A minibinder interface on a copper(I)-binding protein

A methionine on one strand of the target, a copper(I)-binding protein, stands out in this site: the starting minibinder both packs against it and hydrogen bonds to its backbone. Around it lie further methionines, histidines, proline-containing loops and several charged residues. All structures and outcomes described here come from computation, and no affinity has been measured.

Target sequence: MSLTPHPSLPRLAKPWCSTFLLLIATSGTLAAAELEVSEARLRLLPGDLPAAGYFTLINTSEKGVTLTGADSPAFGNVMMHRSVNQDGVTRMEPVAQLVLAAGEQVEFAPGGYHLMLMKRARPLAVGDDVEVTLHFAGDQRQRATFRAVAPTTQ

Starting binder sequence: MSKIFKIVVEVKDFPDNSFAFEFQDDDGTLYVARLEEVGPDEYNVEVYKEGPEAPITKVSKVVYEIKDDNTLVVEIED

In silico complex, binder last:
Amino acid sequence: MSLTPHPSLPRLAKPWCSTFLLLIATSGTLAAAELEVSEARLRLLPGDLPAAGYFTLINTSEKGVTLTGADSPAFGNVMMHRSVNQDGVTRMEPVAQLVLAAGEQVEFAPGGYHLMLMKRARPLAVGDDVEVTLHFAGDQRQRATFRAVAPTTQ
Amino acid sequence: MSKIFKIVVEVKDFPDNSFAFEFQDDDGTLYVARLEEVGPDEYNVEVYKEGPEAPITKVSKVVYEIKDDNTLVVEIED
Repeated sequence: MSLTPHPSLPRLAKPWCSTFLLLIATSGTLAAAELEVSEARLRLLPGDLPAAGYFTLINTSEKGVTLTGADSPAFGNVMMHRSVNQDGVTRMEPVAQLVLAAGEQVEFAPGGYHLMLMKRARPLAVGDDVEVTLHFAGDQRQRATFRAVAPTTQ
Repeated sequence: MSKIFKIVVEVKDFPDNSFAFEFQDDDGTLYVARLEEVGPDEYNVEVYKEGPEAPITKVSKVVYEIKDDNTLVVEIED
């Protein structure tokens, strides 16, 4: 008896369990992220002038994070700065890193923390969406979409 | 009118020969300074004023001094 039909063919017939096990859709659970970026806007100036980036960052996780920088394909250079006004003197300080404890929030807004986005790499207009990637210690990254706004929009 | 700003900025902390920063007066008016190094200890300094309704205006009268490598003193006529 040289023919041996293998029972292994019924194993190929579990189509709906295997197909329905497309658990790939559950991978989106990380969208509720441990880091939240809101109110992201980029104050756009004419020509090749620097743009100013503002946003709110909330660490909704149970662990501290350290913001170390940012980049964008629309600019050749992005720096984090802080303005401090004391006794009629403005101190403009580069920010190498910014620690957010669990549940801590930081606001980047005029007169405080801000991004300076320099060396514009492509034309931008008010109303454009601009990709900015925030960098964190441990090679963690957070993408955010900044809306380009006019200078008078705060 | 003439305004004087005293801004402490570490010019050596900027990695390029051209950099910019934002500052405010007491009324909350925003300014952007752009500095371009054009020689040893020599800068092309441009200042722009951001108004609530107007387009960005380049300040036409800017006098500046960098003291002790870290204090930019800017006098502008608004």

The 78-residue binder meets the target with four strands and their loops. Each trial makes one or more replacements in the binder and is compared with the baseline, the best design up to that point.

Trial 1 makes K6E+F23T. Binder Lys6, on the first strand, touches target Val89 and pairs with the backbone of Thr90, which binder Phe23 only grazes from the second strand. The variant is more likely to bind, by the model, and becomes the baseline. Glu6 forms a salt bridge with target Arg91 and extends its backbone pairing to Met92, while Thr23 hydrogen bonds to target Ser83 and packs against Thr90 and Met92. Both the complementary charge and the smaller polar side chain plausibly help the strands settle together.

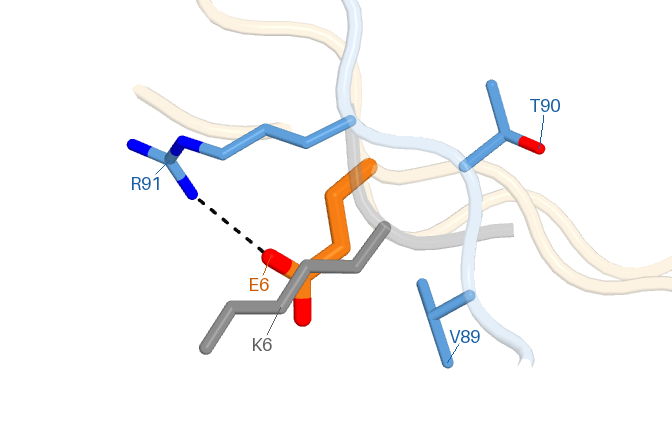
K6E with target Val89, Thr90 and Arg91, the old binder laid onto the new pose; close-ups show the old side chain in gray, the new in orange and target residues in blue. These views use one predicted model apiece and draw its polar contacts as dashes; the text goes by what most predictions agree on, which may be fewer bonds.

Trial 2 makes I4F+E50I. Binder Ile4, on the first strand, brushes target Val89 and Thr90, and binder Glu50, on the fourth, rests on target Pro151. The pair is expected to enhance affinity and is carried forward. Phe4 remains marginal, whereas Ile50 packs against target Leu45. That hydrophobic match is a reasonable explanation, although neither replacement is tested alone.

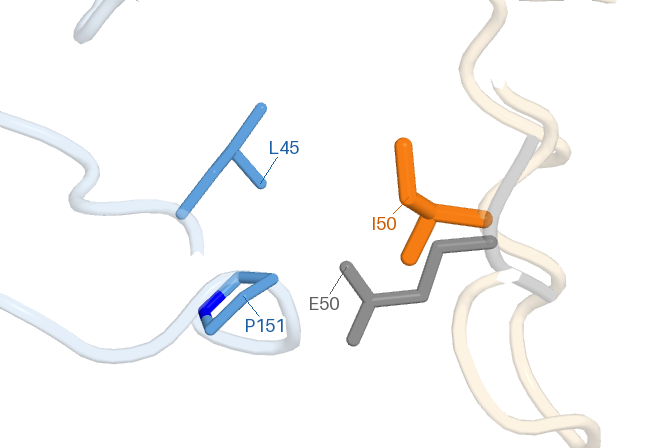
E50I with target Leu45 and Pro151.

Trial 3 tests V8A+T23L. Binder Val8, on the first strand, contacts target Arg91, Glu93 and Pro94, and binder Thr23 hydrogen bonds to target Ser83. The variant is inferior by the score, so the baseline stands. Ala8 keeps only its backbone bond to target Met92, and Leu23 still packs but has no hydroxyl to offer Ser83. Either loss could be responsible.

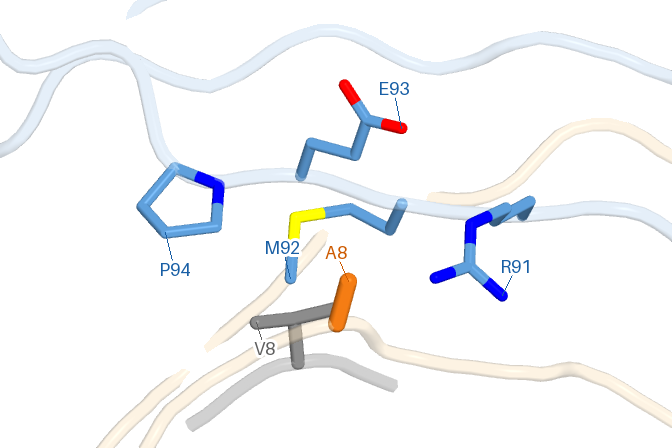
V8A with target Arg91, Met92, Glu93 and Pro94.

Trial 4 introduces E6M+E22K. Binder Glu6 pairs with target Arg91. Binder Glu22, on the second strand, forms a salt bridge with target Arg43, hydrogen bonds to Tyr54 and lies against His114 and Met116. The replacements are predicted to be very harmful and are dropped. The model cannot place this binder reliably, so there are no new contacts to read. Removing both acids while putting a lysine near an arginine probably undoes the charge match.

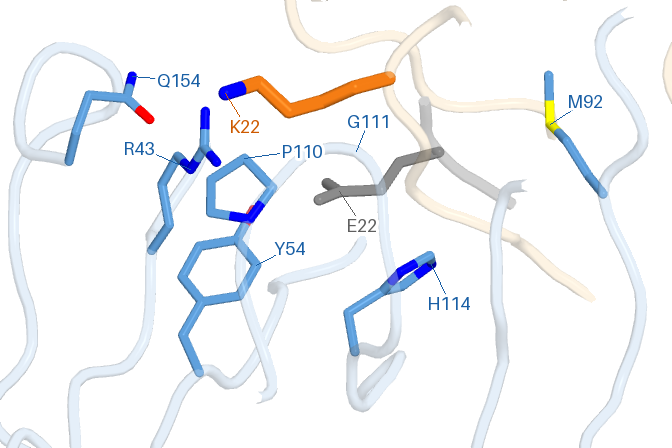
E22K laid onto the earlier pose, with target residues including Arg43, Tyr54 and His114.

Trial 5 makes F5W+L30F. Binder Phe5, on the first strand, covers target Thr90 and Met92, while binder Leu30, on the third, just reaches target Arg43. This pair is expected to reduce affinity and is not kept. Phe30 gains packing against target Arg43 and Pro151, but Trp5 loses Met92, and binder Ala20 loses its backbone bond to target His81. The larger rings may disturb the fit of neighbouring strands.

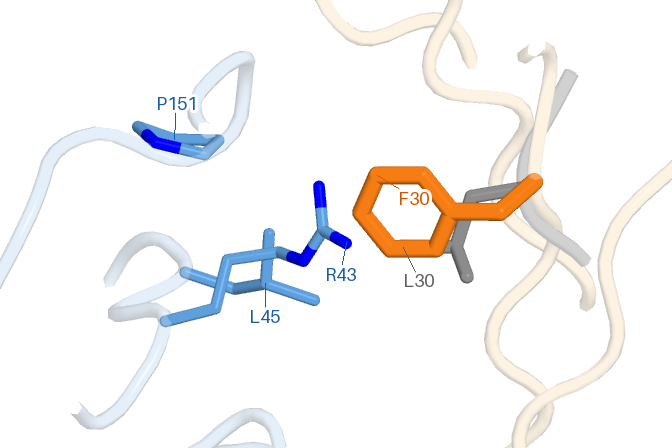
L30F with target Arg43, Leu45 and Pro151.

Trial 6 tests Q24M. Binder Gln24, on the second strand, touches target Pro110 and hydrogen bonds to Gln154. The replacement is predicted to be harmless but brings no clear gain, and the baseline stays. Met24 keeps the proline contact without the hydrogen bond, suggesting that this bond is dispensable.

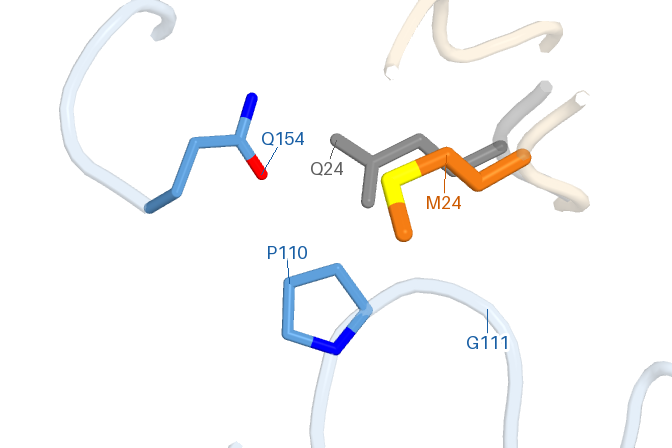
Q24M with target Pro110, Gly111 and Gln154.

Trial 7 tests A20L. Binder Ala20, on the second strand, sits against target Pro50 and Met118, with its backbone bonded to His81. By the model, the variant is far less likely to bind, and alanine stays. Leu20 reaches target Leu45, Pro50 and Met116, but the Met118 contact and the His81 bond disappear, as does the packing of binder Phe21 on that histidine. Leucine appears too bulky to let this strand lie close.

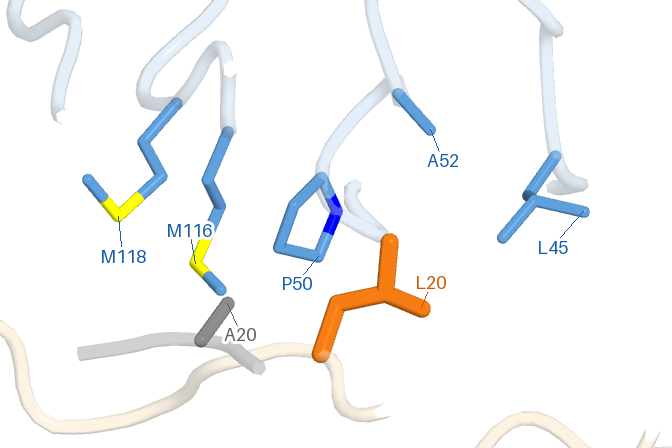
A20L with target Leu45, Pro50, Ala52, Met116 and Met118.

Trial 8 makes V8A+L30A. Binder Val8 lies against target Arg91, Glu93 and Pro94, and binder Leu30 skims target Arg43. The result is far inferior by the score and is discarded. Ala8 loses the valine's packing, Ala30 remains marginal, and binder Thr23 loses its bond to target Ser83. Shortening both side chains may loosen the interface and the binder's own sheet.

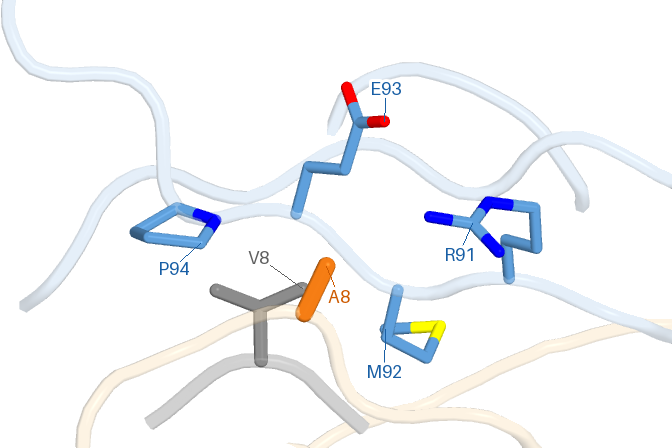
V8A beside target Arg91, Met92, Glu93 and Pro94.

Trial 9 tests I56V in a binder loop, where Ile56 touches target Pro46. Predicted affinity is about unchanged, and the baseline keeps isoleucine. Val56 contacts target Pro46 and Pro151, so either branched hydrophobic side chain seems adequate.

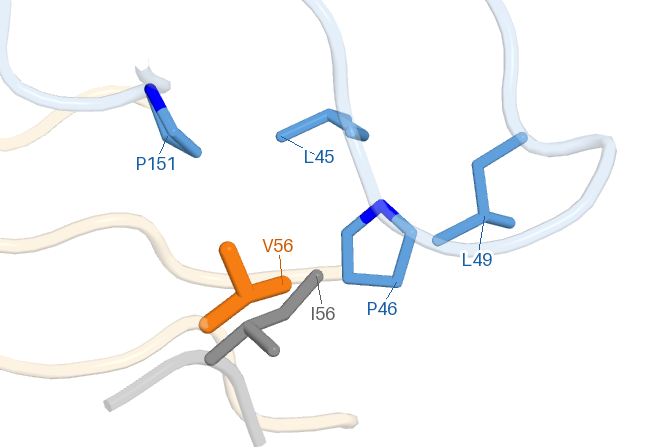
I56V with target Leu45, Pro46, Leu49 and Pro151.

Trial 10 introduces E6L+T23K. Binder Glu6 holds the salt bridge to target Arg91, and binder Thr23 engages target Ser83, Thr90 and Met92. A large reduction in affinity is expected, and neither replacement is kept. The binder shifts on the target: Leu6 loses the salt bridge and the backbone bond to Met92, and Lys23 makes only glancing contact. Leucine cannot complement arginine's charge, and lysine is probably too long for the threonine's place.

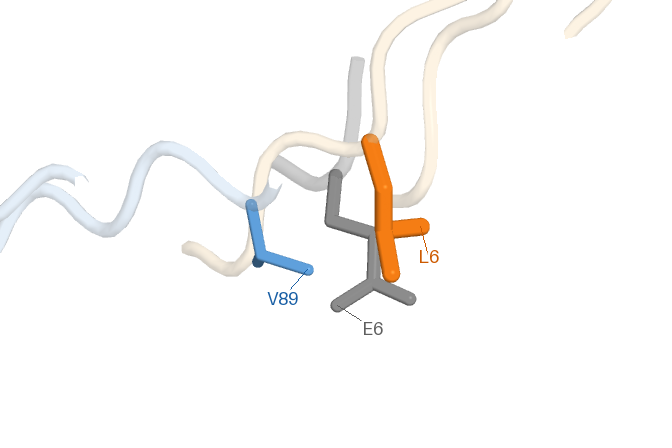
E6L with target Val89, the old binder laid onto the new pose.

Trial 11 tests F19G. Binder Phe19, on the second strand, has only faint contact with target Met79 and Met118. The replacement is predicted to be helpful and enters the baseline. Gly19 hardly reaches Met118, while binder Pro15 gains contact with target Asn77. Removing a poorly used ring may let the nearby loop settle, though the contacts do not clearly explain the gain.

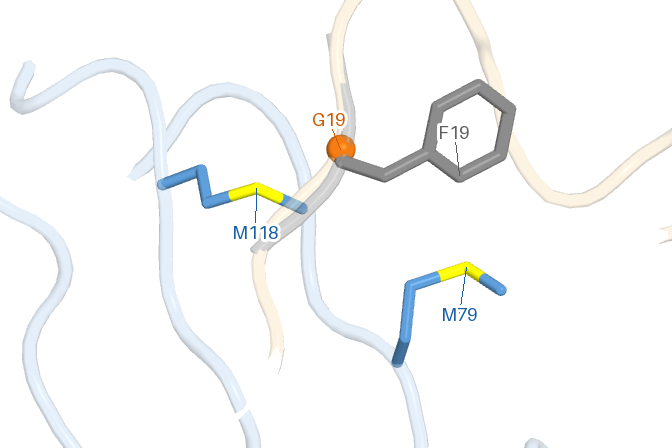
F19G with target Met79 and Met118.

Trial 12 tests E22R. Binder Glu22 pairs with target Arg43, bonds to Tyr54 and touches His114 and Met116. The variant is much less likely to bind, by the model, and is set aside. Arg22 loses all of these contacts and merely brushes target Met92. This single replacement isolates the importance of position 22, where a positive charge is probably repelled by Arg43.

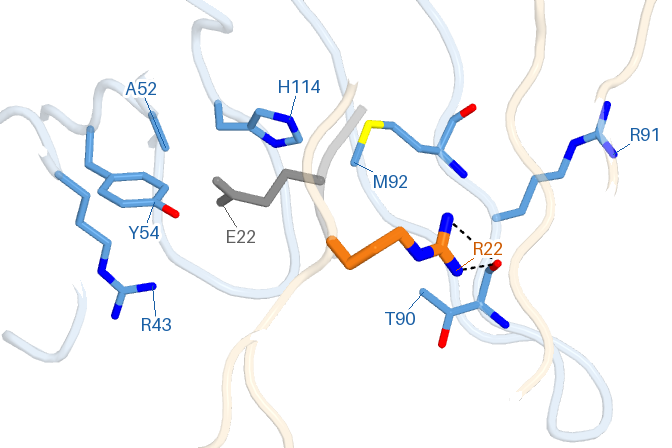
E22R with target residues including Arg43, Tyr54, Met92 and His114.

Trial 13 tests P15V in the binder loop where Pro15 rests on target Asn77. The replacement is expected to reduce affinity, so proline remains. Val15 has no stable contact with the target, and the binder's first strand gains some contacts while losing others, including that of Phe5 with target Met92. Proline's rigid ring may hold the loop in a useful shape.

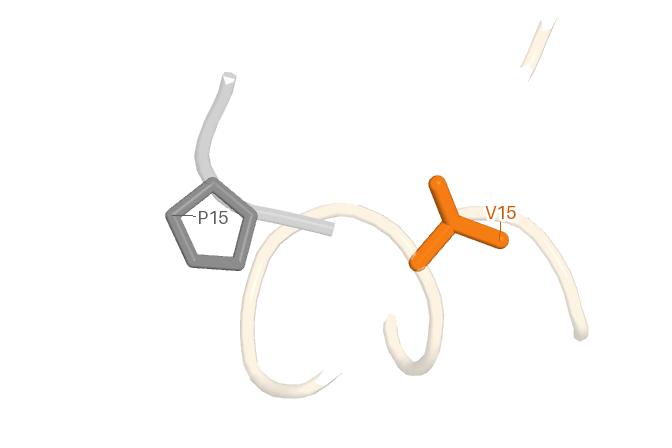
P15V, the old binder laid onto the new pose, with no target residue close enough to draw.

Trial 14 combines A20P+E22R. Binder Ala20 bonds through its backbone to target His81, and binder Glu22 engages target Arg43 and Tyr54. The combination is predicted to be very harmful and is rejected. No dependable arrangement of the complex emerges. Arg22 is already strongly unfavorable alone, and proline, which lacks a backbone amide hydrogen, may further disrupt the strand.

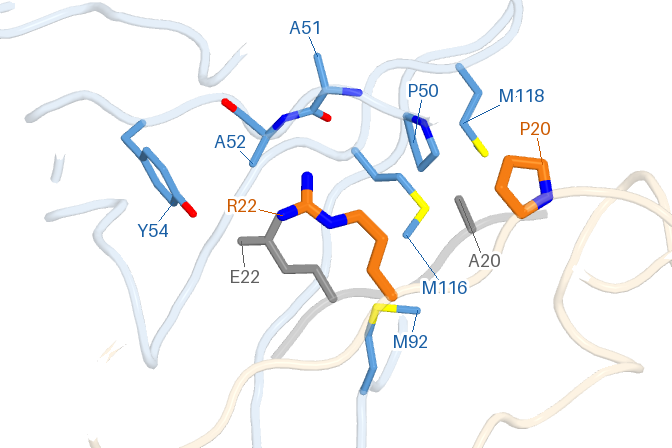
A20P+E22R with target residues including Pro50, Tyr54, Met116 and Met118.

Trial 15 makes V8A+L30I. Binder Val8 contacts target Arg91, Glu93 and Pro94, and in this baseline binder Leu30 packs against target Arg43. By the score the variant is inferior, and the baseline holds. Ala8 retains Glu93 and the backbone bond to Met92 but loses its other partners, while Ile30 touches the target only lightly. Thinner packing at either position could account for the decline.

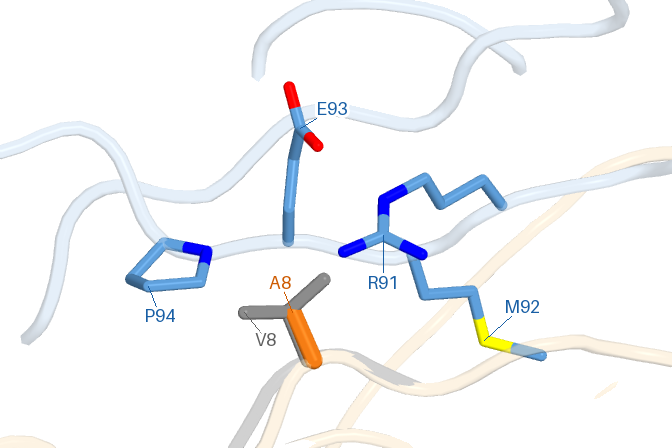
V8A near target Arg91, Met92, Glu93 and Pro94.

Trial 16 introduces V8L+Q24D. Binder Val8 occupies the same patch, and binder Gln24 lies on target Pro110. The pair is expected to reduce affinity sharply and is dropped. Leu8 keeps only the backbone bond to target Met92, Asp24 scarcely reaches Pro110, and binder Phe5 and Ile7 both leave Met92. Leucine may suit the strand less well than beta-branched valine, and aspartate may be too short and polar for the proline surface.

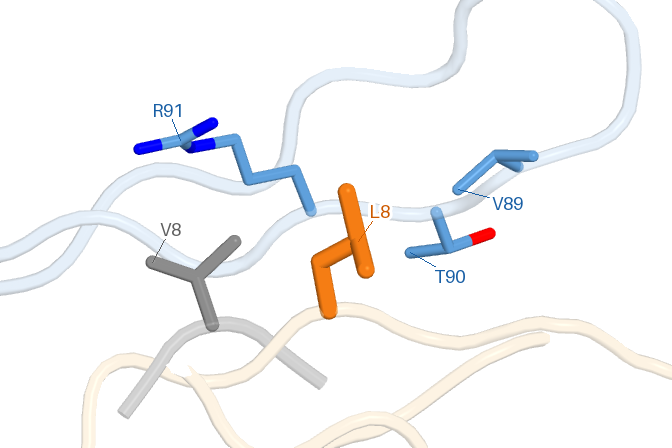
V8L with target Val89, Thr90 and Arg91, the old binder laid onto the new pose.

Trial 17 makes I7V+R34F. Binder Ile7, on the first strand, touches target Met92, while binder Arg34, on the third, forms a salt bridge with target Asp48 and rests on Pro50. The model rates the variant less likely to bind, and it is not adopted. Val7 almost loses Met92, and Phe34 keeps Pro50 but cannot pair with Asp48. Either the shorter reach or the missing charge may matter.

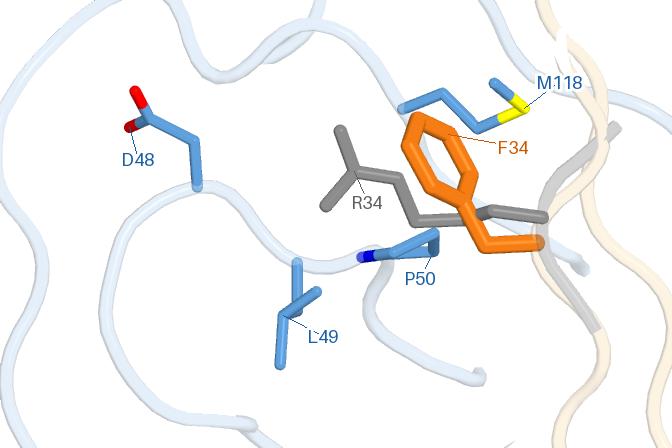
R34F with target Asp48, Leu49, Pro50 and Met118.

Trial 18 tests P15E+A20E. Binder Pro15 contacts target Asn77, and binder Ala20 contacts target Pro50, Met118 and His81. The variant is far inferior by the score, leaving the baseline in place. Glu15 hydrogen bonds to Asn77, and Glu20 keeps the packing but loses the backbone bond to His81. A larger, charged group against a nonpolar patch is a likely cost, and losing the proline may add to it.

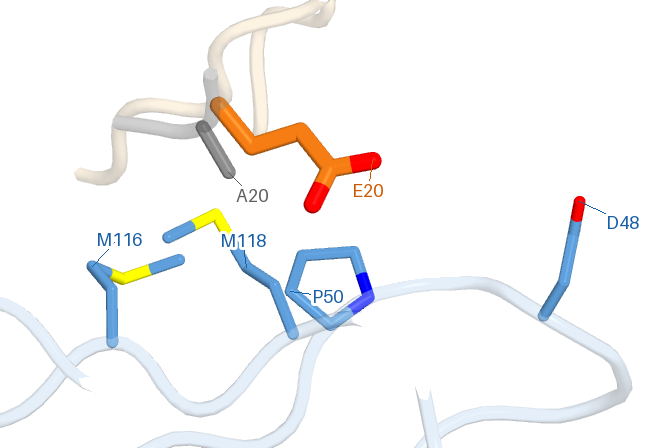
A20E with target Asp48, Pro50, Met116 and Met118.

Trial 19 makes K12E+Q24M. Binder Lys12, in a loop, grazes target Met79, and binder Gln24 touches target Pro110. The variant is superior by the score and becomes the baseline. Met24 packs against target Pro110 and Gly111, while Glu12 has no persistent target contact. Because Q24M alone is neutral on an earlier baseline, the contacts do not settle which replacement provides the gain.

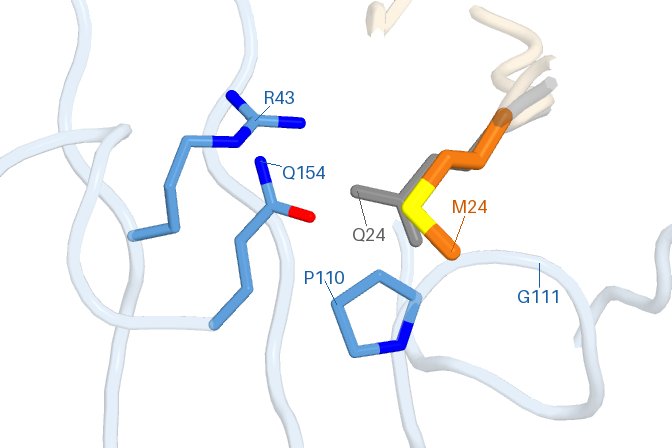
Q24M with target Arg43, Pro110, Gly111 and Gln154.

The best design overall is that of trial 19, carrying I4F+K6E+K12E+F19G+F23T+Q24M+E50I. It is far more likely to bind than the starting design, by the model, and its interface is predicted with confidence.

Final binder sequence: MSKFFEIVVEVEDFPDNSGAFETMDDDGTLYVARLEEVGPDEYNVEVYKIGPEAPITKVSKVVYEIKDDNTLVVEIED

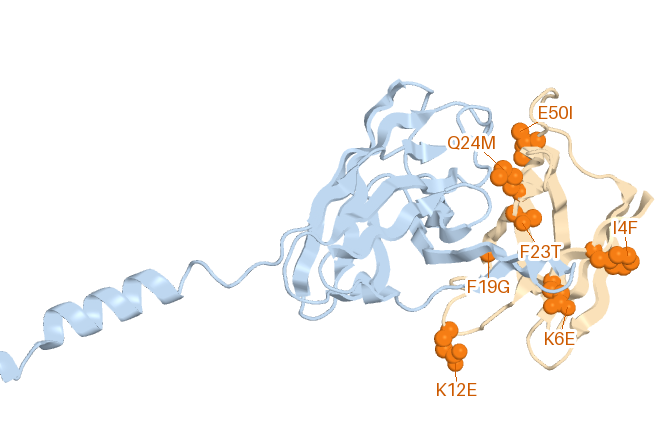
The whole final complex, with the target in pale blue, the binder in pale orange and side chains that differ from the start as orange spheres.

The predictions favor a binder whose first strand pairs with the backbone of target Thr90 and Met92, and which surrounds that methionine with Phe5, Ile7, Phe21 and Thr23. They favor an acid at binder position 6 facing target Arg91, a valine at 8, and a small hydroxyl-bearing residue at 23 for target Ser83, although these preferences all rest on paired replacements. Single replacements give firmer support to alanine at binder position 20, against target Pro50 and Met118, and to glutamate at 22, near target Arg43 and Tyr54. In the final model Glu22 keeps its bond to Tyr54, though the earlier salt bridge is not evident. Proline at binder position 15 is likewise preferred to valine, and glycine at 19 to phenylalanine.

Around this core, the favored design offers hydrophobic side chains at binder positions 32, 50 and 56 to target Leu45, an arginine at 34 to target Asp48, and a methionine at 24 to target Pro110, with some tolerance at 24 and 56. The predictions argue most clearly against a positive charge at binder position 22 and added bulk at 20. With less certainty, they also disfavor removing the charges at 6 and 34, putting longer side chains at 23, and exchanging the binder's Val8 or Leu30.